# Substitutions in an antibody Fv against a DUF6455 protein

Our target was a DUF6455 domain-containing protein from Rhodobacterales: MIGYVEAPRAWSLTRGMARVAGVNLPDAVLEGWLTRAELAEMVDRCQTCTASDACTGWLSHSGRSTVLPAFCRNKTEIEALAS

We started from this Fv, numbered sequentially along each chain (H: heavy, L: light, target residues unprefixed): VH: EVQLVQSGAEVKKPGASVKVSCKASGYTFEDYWMYWVRQAPGQGLEWIGEIYPGDDAKNFNEKFKSRATLTVDTSTSTAYLELSSLRSEDTAVYYCAREDTDSYWGQGTLVTVSS VL: DIQMTQSPSSLSASVGDRVTITCKASQNIRTYLAWFQQKPGKAPKGLIYSASTLYSGVPSRFSGSGSGTDFTLTISSLQPEDFATYYCQQYYDKTITFGQGTKVEIK

In silico complex, binder last:
């Protein structure tokens, strides 16, 4: 892959939110549920997100959840992949 | 300074396996995908697969999926490509790369498969 | 898989020439395209990503354009060190694919 891990911190947060919902984002790409472009857009939303402190705090307290916090700009996309 | 240093050239017989190493330095190994690309003599570039050392996530070109194994050792910041059931058409230079908004490539490892 | 077709396969040019290489994708890849340069015996080197963004340290004589299916790499004034093979690559889809390469030779 070239170009979709352009911001390691944003990737870590995006991946973390997905994992809390039981979603493996690289596997979703491999299995055809996402394109690389769609994954890159999810990471970009995290890179430009103003709620990163809330995100980090929520992730540090969360084990697993079928419902992501409302502040997450990737909530709809991640929850759709979990279903 | 980011560096990717690969293991030395290999000569193999058909049916054997080869394991190529790629030692990374100068960056946080766990934070970036590592890509594997090969190039047969006189030919173009072919993507083999990728691995994310931070959680061992992997994607493969379907062509190689049954024969390629990607692993990492985070304690030594080293990625590995193992290719099994080698054929003469697997003769190529094998590269590891960290390709994002910066471009870093290993020096390449020639694998020759001949009877 | 998304097929990437480069043209021409090879070209001969003189120092100072403007060189144009094209790359066509078999389906819409938006701007998820990169260009690489490779000299004999060396690893590839990234030139451009996102269709038009130069990697750090790449001379400004290199430029990229296009979106969708049709992409162009331009070298505005060819230098002696630019004689190499050039590859496009798409990273839109799950399987990364490269063009077959364009060899730029001295005339």
């Amino acid at each position: 892959m070239i170009g979709y891990v352009e911001a390691p911190r944003a990737w870590s947060l995006t991946r973390g939110m997905a994992r809390v919902a039981g979603v493996n984002l690289p596997d979703a790409v491999l299995e055809g549920w996402l394109t690389r472009a769609e994954l890159a857009e999810m990471v970009d939303r995290c890179q430009t997100c103003t709620a990163s402190d809330a995100c980090t705090g929520w992730l540090s307290h969360s084990g697993r959840s079928t419902v992501l916090p409302a502040f997450c700009r990737n909530k709809t996309e991640i929850e759709a992949l979990a279903s | 300074e980011v560096q990717l240093v690969q293991s030395g050239a290999e000569v193999k017989k058909p049916g054997a396996s080869v394991k190529v190493s790629c030692k990374a330095s100068g960056y946080t190994f766990e934070d970036y995908w590592m890509y594997w690309v090969r190039q047969a003599p006189g030919q173009g570039l072919e993507w083999i697969g990728e691995i994310y050392p931070g959680d061992d996530a992997k994607n493969f070109n379907e062509k190689f999926k049954s024969r390629a194994t990607l692993t990492v050792d985070t304690s030594t910041s080293t990625a590995y490509l193992e290719l099994s059931s080698l054929r003469s058409e697997d003769t190529a230079v094998y590269y590891c790369a960290r390709e994002d908004t910066d471009s870093y490539w290993g020096q390449g490892t020639l694998v020759t498969v001949s009877s | 898989d998304i097929q990437m077709t480069q043209s021409p396969s090879s070209l001969s040019a003189s120092v100072g020439d403007r060189v144009t290489i094209t790359c066509k994708a078999s389906q819409n890849i938006r701007t998820y395209l990169a260009w690489f340069q490779q000299k004999p015996g060396k690893a590839p080197k990234g030139l451009i990503y996102s269709a038009s963004t130069l990697y750090s340290g790449v001379p400004s004589r290199f430029s990229g354009s296009g979106s969708g299916t049709d992409f162009t790499l331009t070298i505005s004034s060819l230098q002696p060190e630019d004689f190499a093979t050039y590859y496009c690559q798409q990273y839109y889809d799950k399987t990364i694919t490269f063009g077959q390469g364009t060899k730029v030779e001295i005339k």

Every structure and effect described here was computationally predicted, and none was measured.

## Round 1: H:T101S, L:K94T and L:T95P

H:Thr101 rested against Glu6, and L:Thr95 grazed Arg36. L:Lys94 lay on Val29 and Leu30, hydrogen bonding to the Leu30 backbone and, through its own backbone, to Arg36.

Together, H:T101S, L:K94T and L:T95P appeared to impair predicted binding. The variant could not be placed reliably. Threonine may have lacked lysine's reach, or proline may have bent the loop.

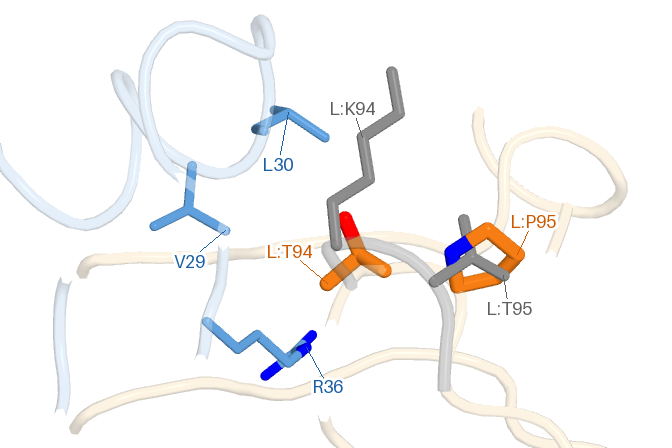
L:K94T and L:T95P are overlaid on the earlier pose, with old side chains gray, new ones orange, and target Val29, Leu30 and Arg36 blue. Only one of the repeated predictions is pictured each time, with dashes for its possible hydrogen bonds; only those that persist from model to model count as bonds in the text.

## Round 2: H:D55F, L:Y32W and L:Y92D

H:Asp55 formed salt bridges with Arg15 and Arg19, while L:Tyr32 covered Ala37 and Ala40. L:Tyr92 touched Thr35 and Ala37, with backbone hydrogen bonds to Arg36 and Ala37.

In the running best, these substitutions seemed unfavorable to modelled binding. No dependable pose emerged. Removing an acid beside two arginines was one plausible cost.

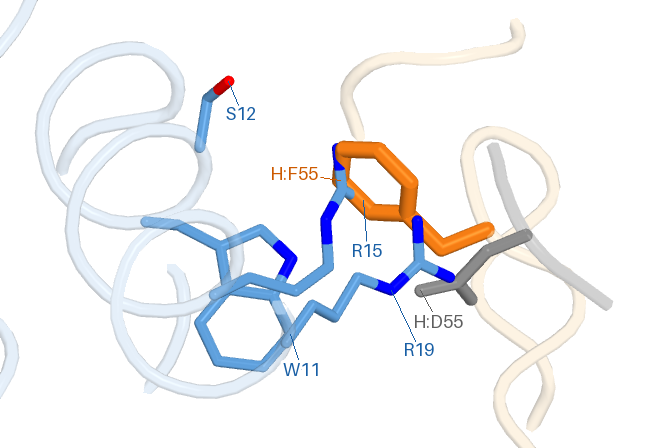
H:D55F is overlaid on the earlier pose near Trp11, Arg15 and Arg19.

## Round 3: H:A57G and H:D100L

H:Ala57 sat against Pro26, and H:Asp100 brushed Val5.

For H:A57G with H:D100L, predicted binding was lower. The geometry became uncertain. Glycine removes a methyl group and may have loosened CDR-H2, but the leucine could equally have been responsible.

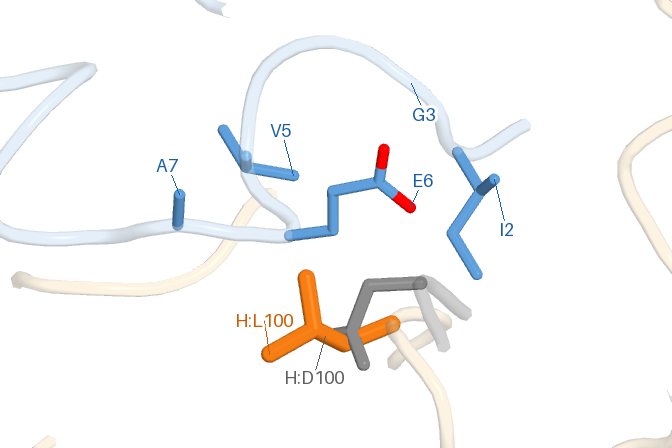
H:D100L is shown with Ile2, Val5 and Glu6.

## Round 4: L:Y92N

This round changed only the CDR-L3 tyrosine lying on Thr35 and Ala37.

With L:Y92N, affinity was expected to decrease. The model found no convincing arrangement. Asparagine can make the same backbone hydrogen bonds, so the missing ring was the likelier cause.

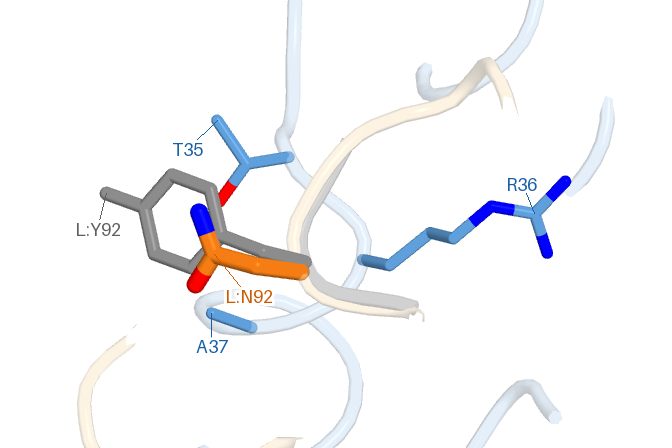
L:Y92N is shown with Thr35, Arg36 and Ala37.

## Round 5: H:N59F

In CDR-H2, H:Asn59 just reached Tyr4, Pro26, Leu30 and Arg36.

Per the model, H:N59F probably impaired recognition. A ring might suit such largely hydrophobic neighbors, and the uncertain pose left the result unexplained.

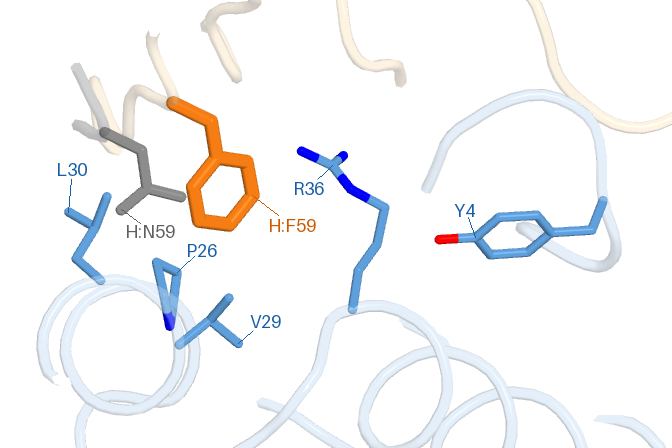
H:N59F is shown among Tyr4, Pro26, Val29, Leu30 and Arg36.

## Round 6: H:Y52F and H:D55L

H:Tyr52 leaned on Trp11 and Arg15, beside the salt bridges of H:Asp55.

H:Y52F with H:D55L appeared to weaken predicted binding, so the starting design remained the running best. New contacts could not be assigned, but stripping a hydroxyl and a charge plausibly left the target's arginines short of polar partners.

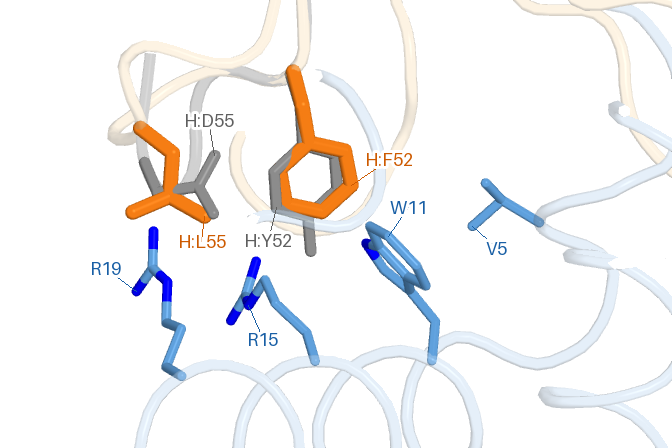
H:Y52F and H:D55L are overlaid on the earlier pose near Trp11, Arg15 and Arg19.

## Round 7: L:Y32F

This substitution removed the hydroxyl from the CDR-L1 ring covering Ala37 and Ala40.

L:Y32F seemed favorable to modelled binding and joined the running best. Phenylalanine kept both contacts, while L:Tyr91 moved from Ile2 to Met1 and L:Ile96 left Met1. Alanine side chains offer a hydroxyl no partner, which may explain the preference.

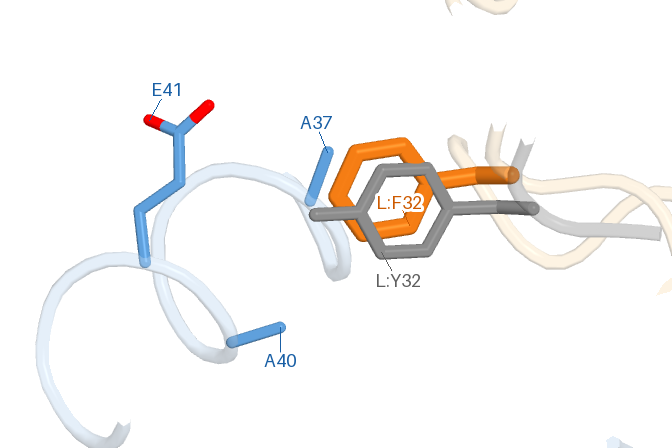
L:Y32F is shown with Ala37, Ala40 and Glu41.

## Round 8: H:Y32A, H:N59F and H:E99W

H:Tyr32 rested on Pro8. H:Asn59 skimmed Pro26, Val29, Leu30 and Arg36, and H:Glu99 hardly reached Met1 and Ile2.

For this trio, computed binding was higher, and all were carried forward. The pose shifted: H:Ala32 met Glu6, H:Phe59 covered Pro26, Val29 and Leu30, and H:Trp99 joined L:Ala34 and L:Phe36 around Tyr4. H:Asp55 gained a hydrogen bond to Trp11, though some contacts disappeared, including H:Trp33 with Pro26.

Added hydrophobic burial probably helped. Remember, though, that H:N59F alone had been a setback, so any benefit from it presumably depended on its new surroundings.

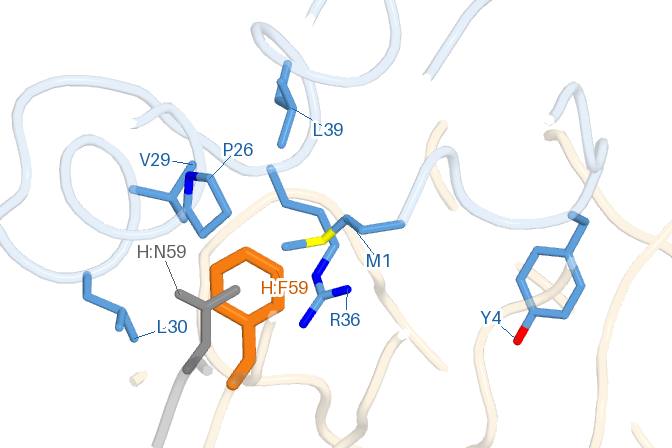
H:N59F is shown with Met1, Pro26, Val29 and Leu30.

## Round 9: L:I96L

L:Ile96, in CDR-L3, lay against Arg36.

With L:I96L, affinity was predicted to fall, so isoleucine stayed. Leucine still touched Arg36, and the contacts did not explain the difference.

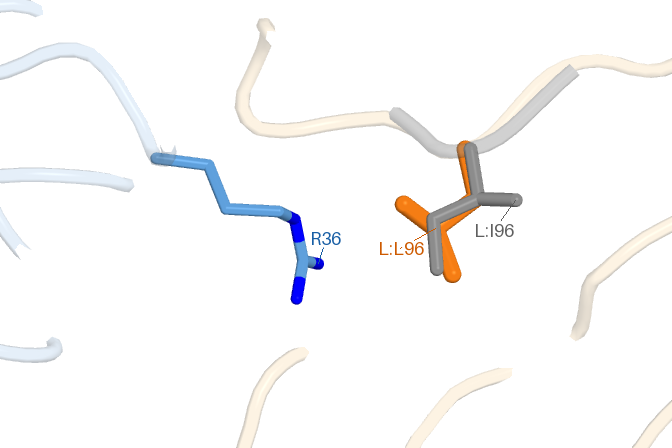
L:I96L is shown beside Arg36.

## Round 10: H:Y52R and L:Y49K

H:Tyr52 touched Trp11, while the framework residue L:Tyr49 touched Tyr4.

Per the model, H:Y52R with L:Y49K probably enhanced recognition, and both entered the running best. Each kept its partner, and L:Lys49 added a hydrogen bond to the Tyr4 backbone. Elsewhere, H:Arg98 formed a salt bridge with Glu6, and hydrogen bonds linked H:Trp99 to Tyr4 and H:Asp100 to the Met1 backbone. These polar links may have outweighed the loss of L:Phe36 and L:Tyr55 from around Tyr4.

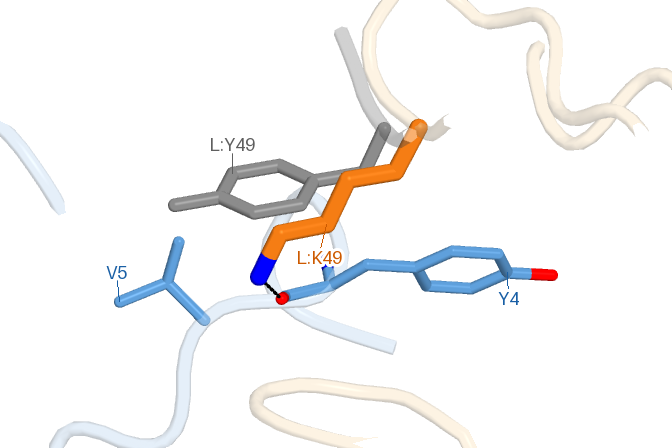
L:Y49K is shown with Tyr4 and Val5.

## Round 11: H:R52Y

Here H:Arg52, lying against Trp11, reverted to tyrosine.

H:R52Y appeared to improve predicted binding and was kept. Tyrosine retained the contact, perhaps fitting the indole better, and H:Glu50 replaced H:Asp100 in bonding to the Met1 backbone.

Notice that the running best now differed from round 8's only by L:Y49K. That isolated the lysine as beneficial, probably because its flexible amine could reach the target's backbone.

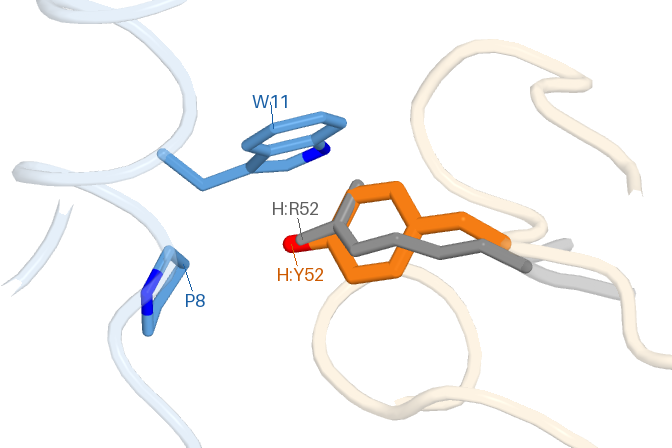
H:R52Y is shown with Pro8 and Trp11.

## Round 12: L:K49R and L:Y92D

L:Lys49 held Tyr4, and L:Tyr92 lay along Thr35 through Ala37.

In the running best, L:K49R with L:Y92D seemed strongly unfavorable to modelled binding. No trustworthy complex emerged. Losing the tyrosine ring echoed round 4, although the bulkier arginine may also have contributed.

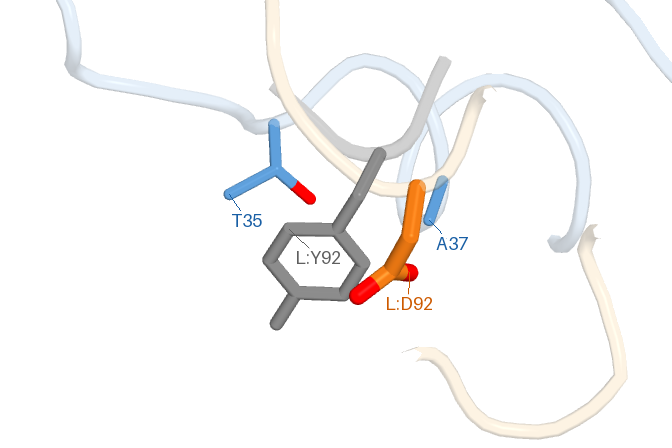
L:Y92D is shown with Thr35 and Ala37.

## Round 13: H:E30T and L:K94I

H:Glu30 had no lasting target contact, while L:Lys94 still engaged Val29, Leu30 and Arg36.

For H:E30T with L:K94I, predicted binding was much lower. H:Thr30 also found no steady partner. L:Ile94 kept the packing and the Arg36 bond but lost the hydrogen bond to Leu30. H:Trp33 also left Trp11, and H:Tyr35 left Tyr4. The missing lysine amine was a reasonable suspect, though neither substitution was tested alone.

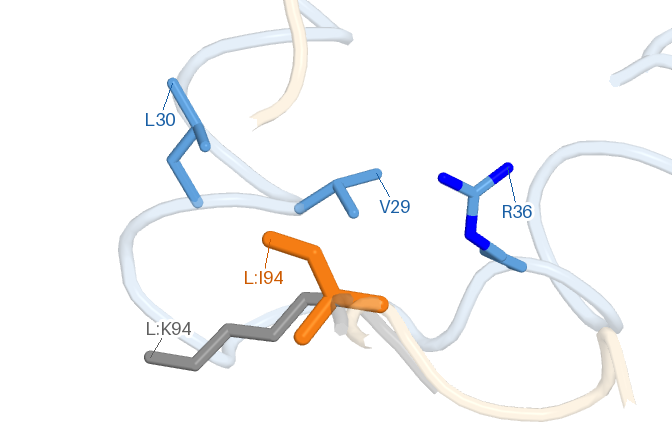
L:K94I is shown with Val29, Leu30 and Arg36.

## Round 14: H:A32Y, H:T101E and L:F32W

H:Ala32 and H:Thr101 both touched Glu6, and L:Phe32 covered Ala37 and Ala40.

With these substitutions, affinity was expected to drop sharply. The pose was unresolved. Glutamate may have repelled Glu6, or the larger rings may have crowded the interface.

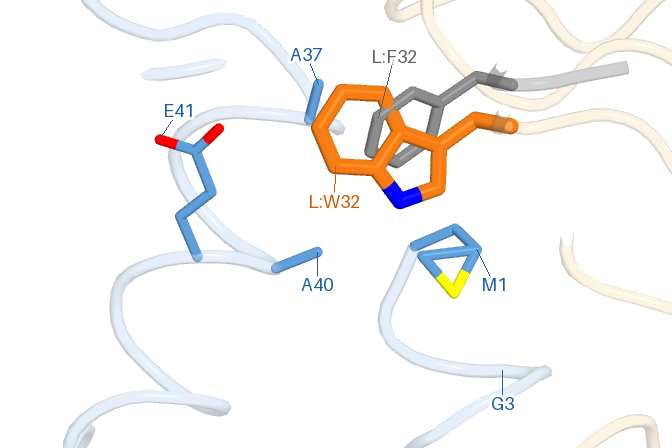
L:F32W is shown with Ala37, Ala40 and Glu41.

## Round 15: H:Y52F, H:D55E and L:D93M

H:Tyr52 touched Trp11, H:Asp55 bonded to Trp11 and Arg15, and the L:Asp93 backbone bonded to Arg36.

Per the model, this combination probably impaired recognition severely. No reliable placement was found. Glutamate preserved the charge, so side-chain length may have mattered, but so might either accompanying substitution.

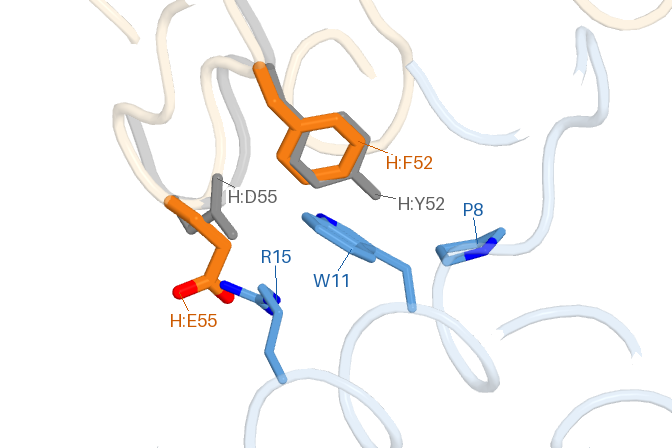
H:Y52F and H:D55E are overlaid on the earlier pose near Pro8, Trp11 and Arg15.

## Round 16: L:R30F

L:Arg30, in CDR-L1, formed a salt bridge with Glu41.

L:R30F appeared to impair predicted binding. Phenylalanine made no consistent target contact, suggesting that the charge pair had been useful.

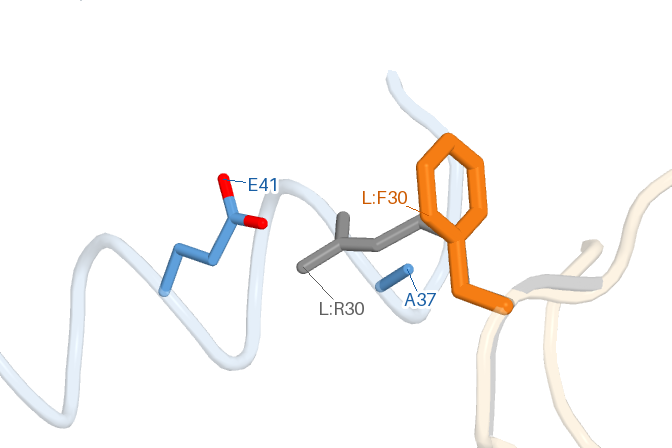
L:R30F is shown with Ala37 and Glu41.

## The resulting design

The overall best came from round 11 and was predicted to bind far better than the start, with a confidently modelled interface.

It carried H:Y32A, H:N59F, H:E99W, L:Y32F and L:Y49K: VH: EVQLVQSGAEVKKPGASVKVSCKASGYTFEDAWMYWVRQAPGQGLEWIGEIYPGDDAKFFNEKFKSRATLTVDTSTSTAYLELSSLRSEDTAVYYCARWDTDSYWGQGTLVTVSS VL: DIQMTQSPSSLSASVGDRVTITCKASQNIRTFLAWFQQKPGKAPKGLIKSASTLYSGVPSRFSGSGSGTDFTLTISSLQPEDFATYYCQQYYDKTITFGQGTKVEIK

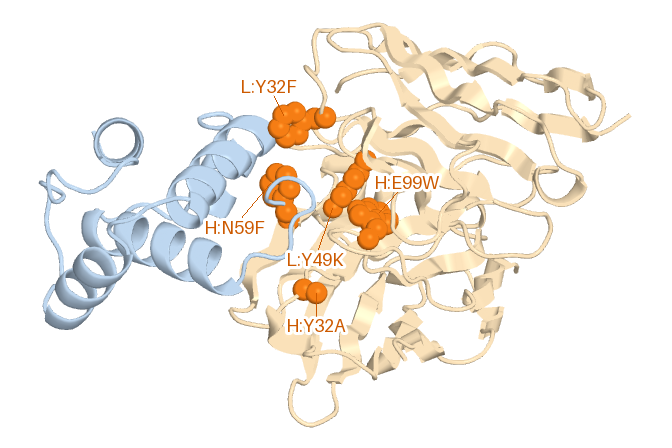
The whole complex shows the target in pale blue, the binder in pale orange, and side chains changed from the start as orange spheres.

So what did this target want? At its N-terminal loop, the predictions favored L:Lys49 bonding to the Tyr4 backbone. They also favored, as a group, a large aromatic H:Trp99 on Tyr4, a small H:Ala32 beside Glu6, and a hydrophobic H:Phe59 over Val29 and Leu30.

Along the helices, they favored rings: H:Tyr52 on Trp11, L:Phe32 on Ala37 and Ala40, and L:Tyr92 by Thr35 and Ala37. The best design also kept complementary polar partners, with H:Asp55 facing Arg15, H:Glu50 facing Arg36, L:Arg30 facing Glu41, and L:Lys94 reaching the Leu30 backbone.

The predictions argued against trading L:Tyr92 for a small polar residue, L:Arg30 for phenylalanine, or L:Ile96 for leucine. Less certainly, since these came only in combinations, they discouraged replacing H:Asp55 or L:Lys94, enlarging L:Phe32 to tryptophan, and placing an acid beside Glu6.